Student: A cysteine on one of the target's helices lies among the residues this nanobody covers. The target is a DUF2695 domain-containing protein from Hymenobacter.

Target sequence: MLAATEHPRRPTLSPLLRQPQRAALLANLPLTTEQLAELFDYLDQRLSTHSCDDTLGHTRCFAAAQGVAFEPLRQFLSRHGGRCDCAVRAKVQEQYAGIL

Starting nanobody: QVQLVESGGGLVQAGGSLRLSCAASGNLDNVLSRGWYRQTPGSQRELVATIASRIYFPAGNTNYVDSVKGRFTISGDNAKNTVYLQMSSLKPEDTAVYYCNLIKLPPNGHSYYQYWGQGTQVTVSS

A model of the two together, with the target as the first chain:
């Protein structure tokens, strides 16, 4: 049975989290886990052509496009070290690696 | 520079169906997403559904508020610059003014422009 069908192109750069740690990271999300993964992909795409300006500008565009309330999202990202778009990709994405 | 015109609202019995349309005109370069929101008197405008550009969201491009999942479907016709909201199994709680929404990215990429239609009334009688 088919571990090979789960993200074969993503390197195993971080250890898989244990169940209690995973549950804590998934608690009280201001958006779905699918949307959080899409945020990281969106930021990768946007930052490749429009570099970070030390704000959450691209993240705000994402929230508007998805109908996600921005202030709860901003607070969540800030708690995880994501105070600008590049920090969201560098710090927040790492914390959620292997979960999404 | 962008105008949005909703149509298709009206009075319908509970359990019935309606299809809302939102035609866009003007400068439609760099549209990030289209959507539907609704509002009742005394409340804030709330999300119903979004459909986003597959250029920016290739893995999945529609979202719905939980209360309409399985009953409402958002779709688009790019040739007509029109998005639709197909509403089925309507409930009295769906009674609201429905507004369409359009988000554009400007060239600088760190902000967005937001446009709204004038709204169309949907009334679901019990």
């Amino acid at each position: 049975m088919l571990a090979a069908t789960e993200h074969p192109r993503r390197p195993t750069l971080s250890p898989l989290l244990r169940q209690p740690q995973r549950a804590a990271l998934l608690a009280n999300l201001p958006l779905t886990t699918e949307q959080l993964a899409e945020l990281f992909d969106y930021l990768d795409q946007r930052l490749s052509t429009h570099s970070c300006d030390d704000t959450l500008g691209h993240t705000r565009c994402f929230a508007a496009a998805q109908g996600v309330a921005f202030e709860p999202l901003r607070q969540f990202l800030s708690r995880h070290g994501g105070r600008c778009d590049c920090a969201v990709r560098a710090k927040v994405q790492e914390q959620y690696a292997g979960i999404l | 520079q962008v105008q949005l015109v909703e149509s298709g609202g009206g009075l319908v019995q509970a359990g019935g169906s309606l299809r809302l349309s939102c035609a866009a005109s003007g400068n439609l370069d760099n549209v990030l997403s289209r959507g539907w929101y609704r509002q009742t008197p005394g409340s804030q405008r709330e999300l119903v559904a979004t459909i986003a550009s597959r250029i920016y969201f290739p893995a999945g491009n529609t979202n719905y508020v939980d209360s309409v999942k399985g009953r409402f479907t958002i779709s688009g016709d790019n040739a007509k610059n029109t998005v639709y909201l197909q509403m089925s199994s309507l409930k009295p709680e769906d009674t609201a003014v429905y507004y369409c929404n359009l988000i554009k990215l400007p060239p600088n990429g760190h902000s967005y422009y937001q446009y709204w239609g004038q709204g169309t009334q949907v009334t679901v009688s019990s």

Numbering each chain sequentially, with no antibody scheme, how do the two meet?

Tutor: All structures and binding outcomes here are computed predictions, not measurements. That cysteine is C61, and it shares a helical face with target A64 and A65. The binder covers this face with L32 and S33 from CDR1 and I103, L105 and Y112 from CDR3. On one side, CDR2 reaches target Y42; on the other, the CDR3 tip meets target H50, D53 and H58. Each design mutates the parent, meaning the best binder so far.

Student: What does S33I/I103M/G109N do?

Tutor: It is predicted to bind far worse. In the parent, S33 rests on target A65, I103 on A64, and the backbone of CDR3's G109 hydrogen-bonds to target H58. All three residues grow, so crowding is plausible, but the design has no reliable pose to inspect.

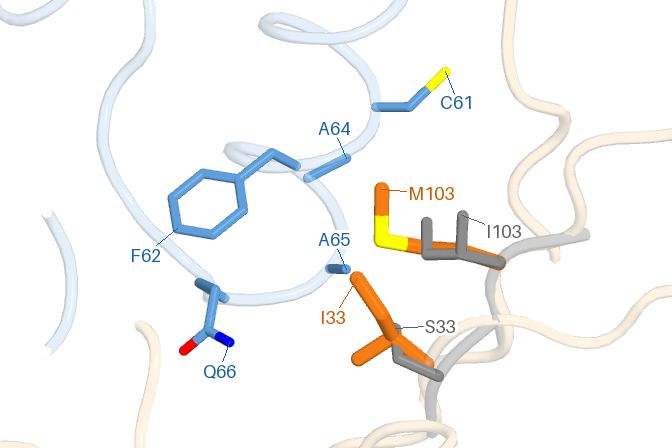
S33I and I103M overlaid on the parent's pose, with old side chains gray, new ones orange, and target C61, A64 and A65 blue. In every panel, a dashed line is a polar contact in that particular model; some don't hold up in repeat predictions, and the text doesn't count them.

Student: And L32M/T50S/L105Y?

Tutor: That is a far poorer predicted binder. M32 still meets target C61 and A65, while S50 in CDR2 only grazes target Q66, where threonine packed. Y105 keeps target C61 and adds hydrogen bonds to Y42 and R46, but binder Y56 loses those same two partners, and H110 loses target H50. New bonds can come at a neighbor's expense.

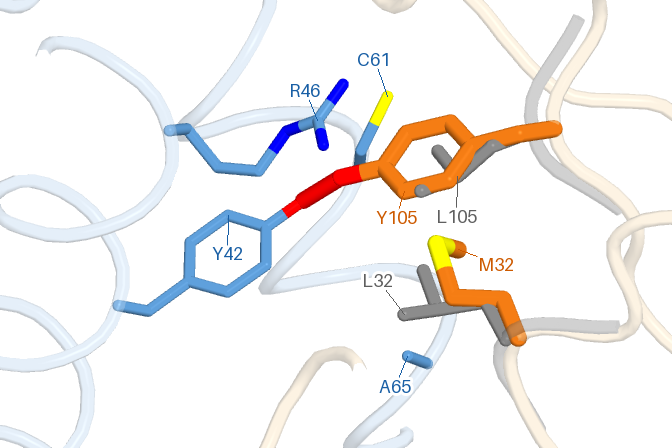
L105Y and L32M beside target Y42, R46, C61 and A65.

Student: How about L32N/G109T/S111G?

Tutor: It comes out far behind in the prediction, with no dependable placement. Asparagine puts a polar amide where leucine covered target C61 and A65, probably a poor match. However, G109 also changes, as does CDR3's S111, which skimmed target C61, so the cause is uncertain.

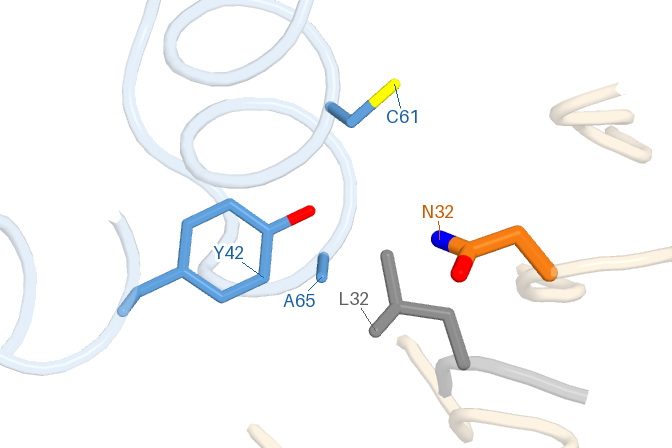
L32N with target Y42, C61 and A65.

Student: What happens with S33D/Y56W/F57W?

Tutor: Predicted binding is far worse. In the parent's CDR2, Y56 lies against target Y42 and R46, and F57 nestles among target Y42, F62, A65 and Q66. Tryptophans may be too bulky there, and D33 brings charge beside nonpolar target A65. Without a trustworthy pose, both remain guesses.

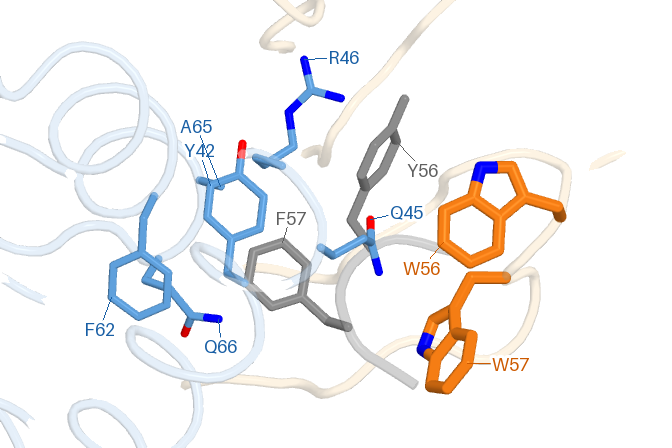
F57W and Y56W overlaid on the parent's pose, near target Y42, R46, F62 and Q66.

Student: And I55K/G109P/H110Y?

Tutor: This is a better predicted binder and becomes the parent. At the CDR3 tip, Y110 keeps histidine's packing against target H50, D53 and H58 and its hydrogen bond to the S51 backbone, and now packs against S51 too. P109 leans on target H50. Both positions give up hydrogen bonds to target H58, binder P107 loses one to H50, and K55 in CDR2 only brushes target Q45, which I55's backbone bonded. Closer ring packing may outweigh those losses, though no mutation is isolated.

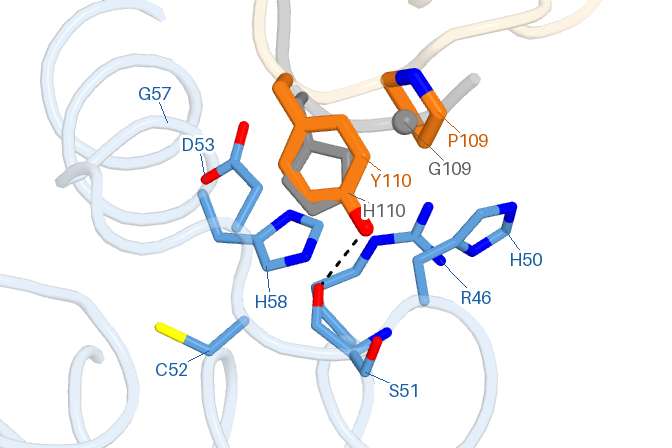
H110Y and G109P among target H50, S51, D53 and H58.

Student: What about Y56F/I103V/S111E?

Tutor: It is predicted to bind worse than the new parent. F56 exchanges packing on target Y42 and R46 for a backbone hydrogen bond to Q45. V103 reaches target A65 as well as A64, and E111 stays peripheral. Binder N61 gains target E38, but F57 loses target Q66 and Y110 loses H50, which may matter more.

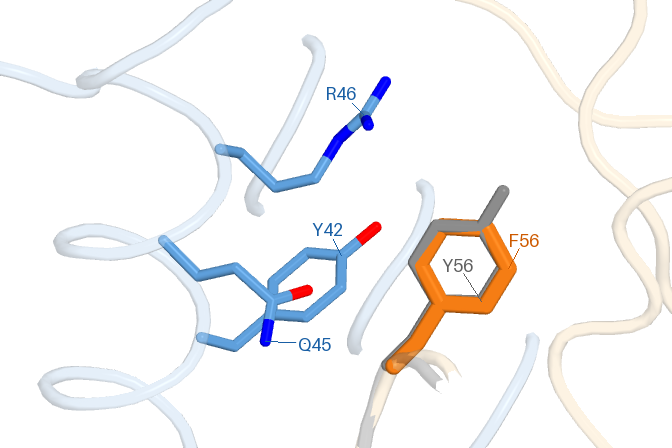
Y56F beside target Y42, Q45 and R46.

Student: How does A52P/R54S/I103V fare?

Tutor: It comes out about level in the prediction, so the parent stays. CDR2 positions 52 and 54 have no consistent target contact before or after, and valine meets target A64 as isoleucine did. Binder T50 and N61 gain contacts with target Q66 and E38, while framework N63 loses its hydrogen bond to the Q66 backbone.

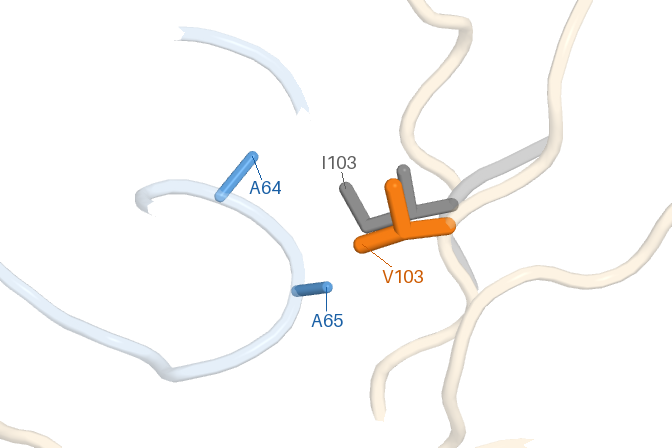
I103V with target A64 and A65.

Student: And S33P/T50I/S111N?

Tutor: The prediction puts it far behind, without a settled pose. S33 sat against target A65, whereas T50 only skimmed target A65 to G67, and S111 skimmed C61. Proline might distort CDR1, or isoleucine might crowd the end of the target's helix.

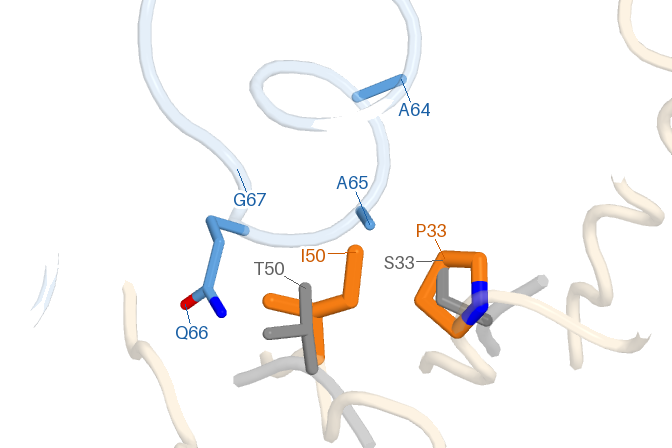
T50I and S33P near target A64, A65, Q66 and G67.

Student: What comes of I103V/P106A/S111E?

Tutor: It comes out ahead in the prediction, and all three mutations carry forward. V103 spans target A64 and A65, where isoleucine met only A64. CDR3 position 106 still has no steady contact, and 111 still just grazes target C61. The P109 backbone gains a hydrogen bond to target R46 as Y56's packing there fades. Since I103V appears in two earlier designs without a gain, once with S111E, removing the proline may help the loop settle, but the contacts don't establish that.

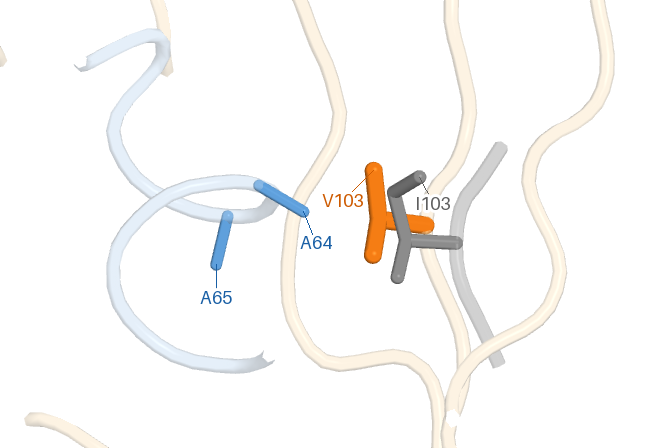
I103V beside target A64 and A65.

Student: What about Y56E/Y110A/Y112F?

Tutor: This is a poorer predicted binder. E56 packs against target Y42 and forms a salt bridge with R46, where tyrosine had only light contact. F112 preserves packing on target R60, C61 and A64. But A110 reaches only target G57 and H58, giving up H50, S51 and D53, and V103 loses target A65. The missing ring at 110 seems the likeliest cost.

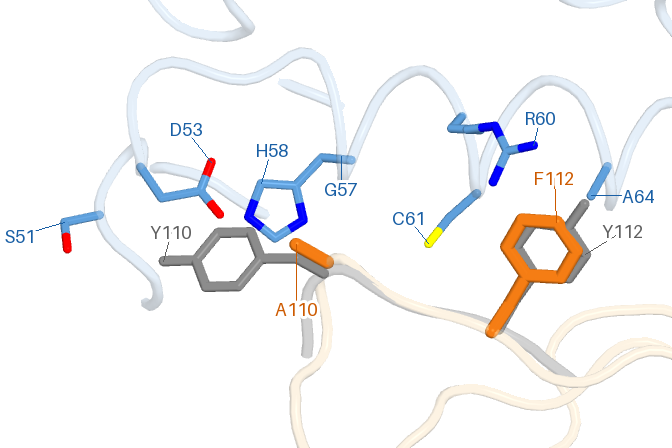
Y110A and Y112F with target S51, D53, H58, R60, C61 and A64.

Student: And S33V/F57L/Y110R?

Tutor: It is predicted to bind far worse. Valine lacks serine's hydroxyl and loses the parent's hydrogen bond to the target A65 backbone. L57 holds target Y42 and F62 but releases A65 and Q66, while V103 leaves both target alanines and K55 loses a backbone bond to target Q45. R110 gains a salt bridge with target D53, apparently too little compensation.

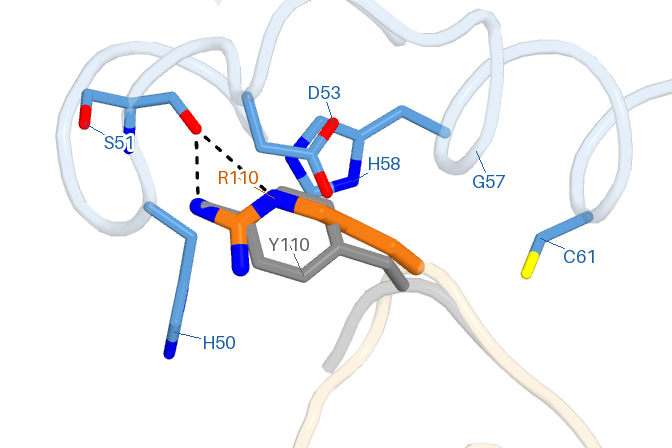
Y110R among target H50, S51, D53, G57 and H58.

Student: How does L32G/A52F/L105R do?

Tutor: It falls far behind in the prediction, and its placement is unresolved. Glycine removes the side chain covering target C61 and A65, and phenylalanine adds bulk near target Q66. L105 lay against target R46 and C61, so arginine there could bring two positive charges together.

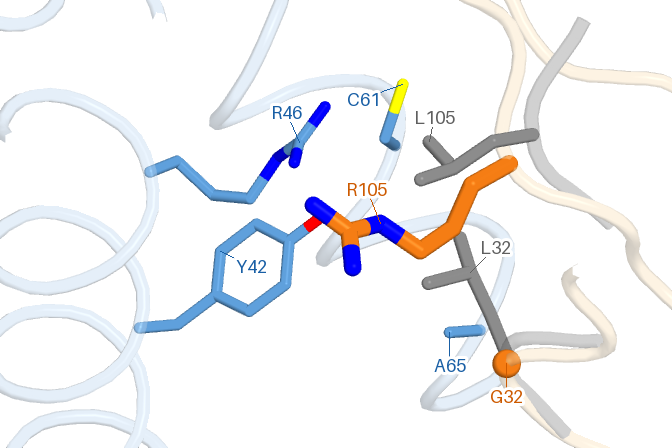
L105R and L32G overlaid on the parent's pose, near target Y42, R46, C61 and A65.

Student: What about P58R/P109G/Y110R?

Tutor: Predicted binding is about unchanged, and the parent stays. CDR2 position 58 remains at the fringe near target Q45. G109 keeps the backbone bond to target R46 but loses proline's packing on H50. R110 retains target H50 and the S51 backbone bond, trading other packing for a salt bridge with D53. Arginine looks tolerable here, which points toward S33V or F57L in the earlier Y110R design.

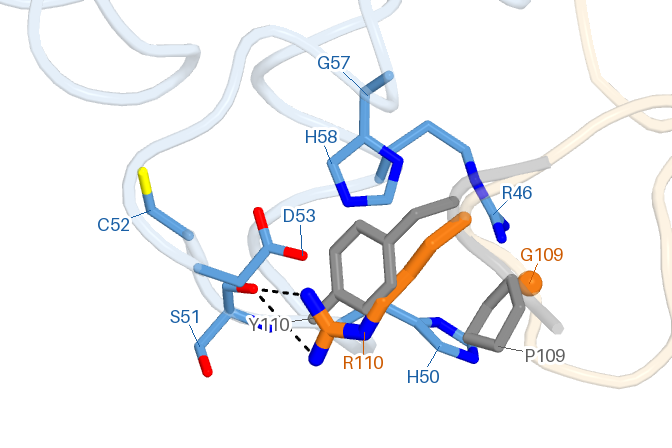
Y110R and P109G with target R46, H50, S51 and D53.

Student: And S33G/F57Y/Y110F?

Tutor: That design is predicted to bind worse. G33 loses the hydrogen bond and most contact with target A65. Y57 keeps target Y42 and F62 but loses A65 and Q66. F110, lacking the hydroxyl, sits against target D53, G57 and H58, without H50 or the S51 bond. Any of these losses could contribute.

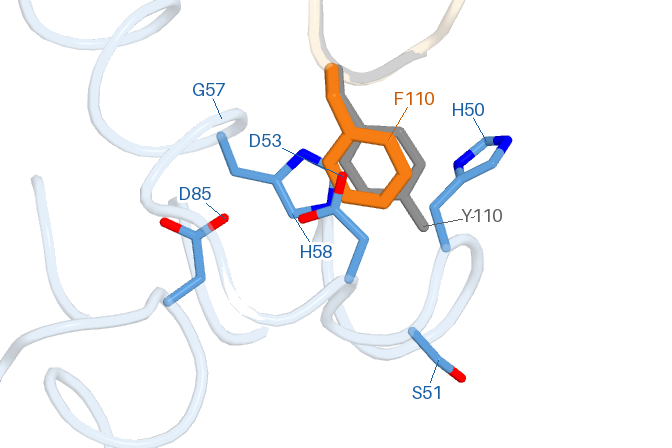
Y110F near target H50, S51, D53, G57 and H58.

Student: What does Y56V/Y110Q/Y112N give?

Tutor: A far poorer predicted binder, with no reliable pose. Y56 made only glancing contact, but Y110 lay along the target's H50 to D53 loop and Y112 covered target R60, C61 and A64. Smaller amides probably cannot replace those broad aromatic surfaces.

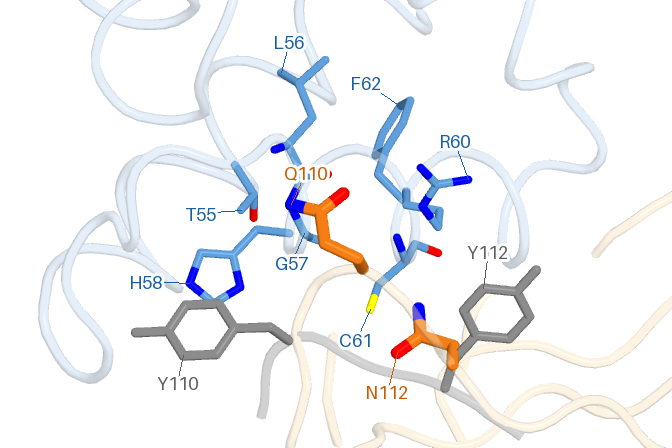
Y110Q and Y112N overlaid on the parent's pose, near target G57, H58, R60 and C61.

Student: How about Y56F/P109G/E111S?

Tutor: The prediction is roughly a tie, so the parent is kept. F56 gains packing on target R46 and a backbone bond to Q45. G109 again keeps its bond to target R46 while losing H50, and S111 is as marginal as glutamate was. These positions seem to allow some latitude, although gains and losses could be cancelling.

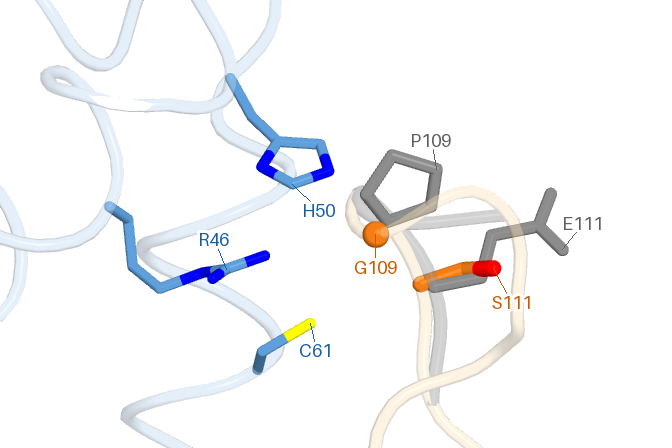
P109G and E111S with target R46, H50 and C61.

Student: And L32F/F57Y/P109N?

Tutor: It is predicted to bind far worse. F32 adds target Y42 to leucine's contacts, and N109 hydrogen-bonds to target R46, H50 and H58. Yet Y57 loses target Q66, S33 loses its bond to A65, and V103 leaves A64 and A65. The larger side chains may lift the binder off that helix.

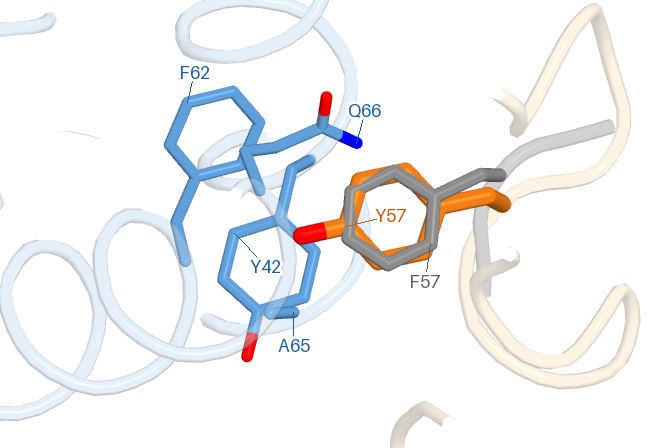
F57Y among target Y42, F62, A65 and Q66.

Student: What happens with S33L/P109L/Y112R?

Tutor: It comes out far behind in the prediction, with no pose firm enough to read. Leucine cannot make serine's side-chain hydrogen bond near target A65, L109 replaces the ring resting on target H50, and R112 would put positive charge beside target R60. Each is a possible cause.

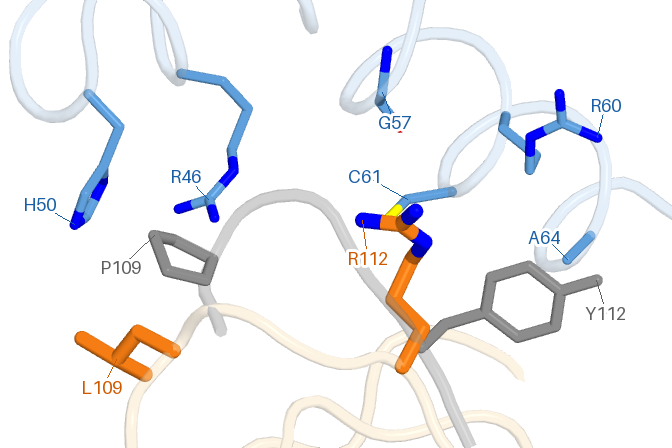
Y112R and P109L overlaid on the parent's pose, near target R46, H50, R60, C61 and A64.

Student: Which design is best overall?

Tutor: The one carrying I55K/G109P/H110Y and I103V/P106A/S111E. It is a better predicted binder than the start, and its interface is modelled with confidence.

Final sequence: QVQLVESGGGLVQAGGSLRLSCAASGNLDNVLSRGWYRQTPGSQRELVATIASRKYFPAGNTNYVDSVKGRFTISGDNAKNTVYLQMSSLKPEDTAVYYCNLVKLAPNPYEYYQYWGQGTQVTVSS

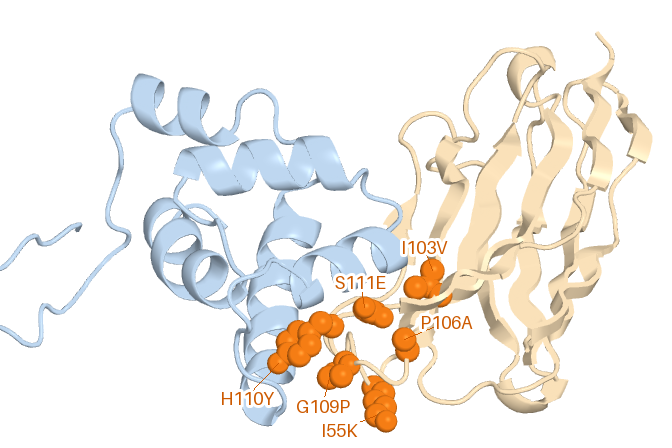
The whole final complex, with the target pale blue, the binder pale orange, and side chains that differ from the start as orange spheres.

Student: So what does this target want from a binder?

Tutor: The predictions favor a close, largely nonpolar fit over target C61, A64 and A65: leucines at binder 32 and 105, valine or isoleucine at 103, and an aromatic ring at 112. They favor a small serine at 33, bonding to the target A65 backbone, and phenylalanine at 57, reaching target Y42, F62, A65 and Q66. Framework L47 and N63 hold the end of that helix.

At binder 110, they favor a long side chain that meets target H50 and hydrogen-bonds to the S51 backbone, either tyrosine or arginine. Proline or glycine suits 109, and peripheral positions such as 54, 58 and 111 appear more forgiving.

Because mutations come in groups, the cautions are inferences. The predictions disfavor replacing S33, L32, F57 or L105, cutting back the ring at 110, and placing positive charge from 105 or 112 beside the target's arginines. Extra hydrogen bonds and salt bridges don't rescue predicted binding in designs that loosen their hold on the target's two alanines.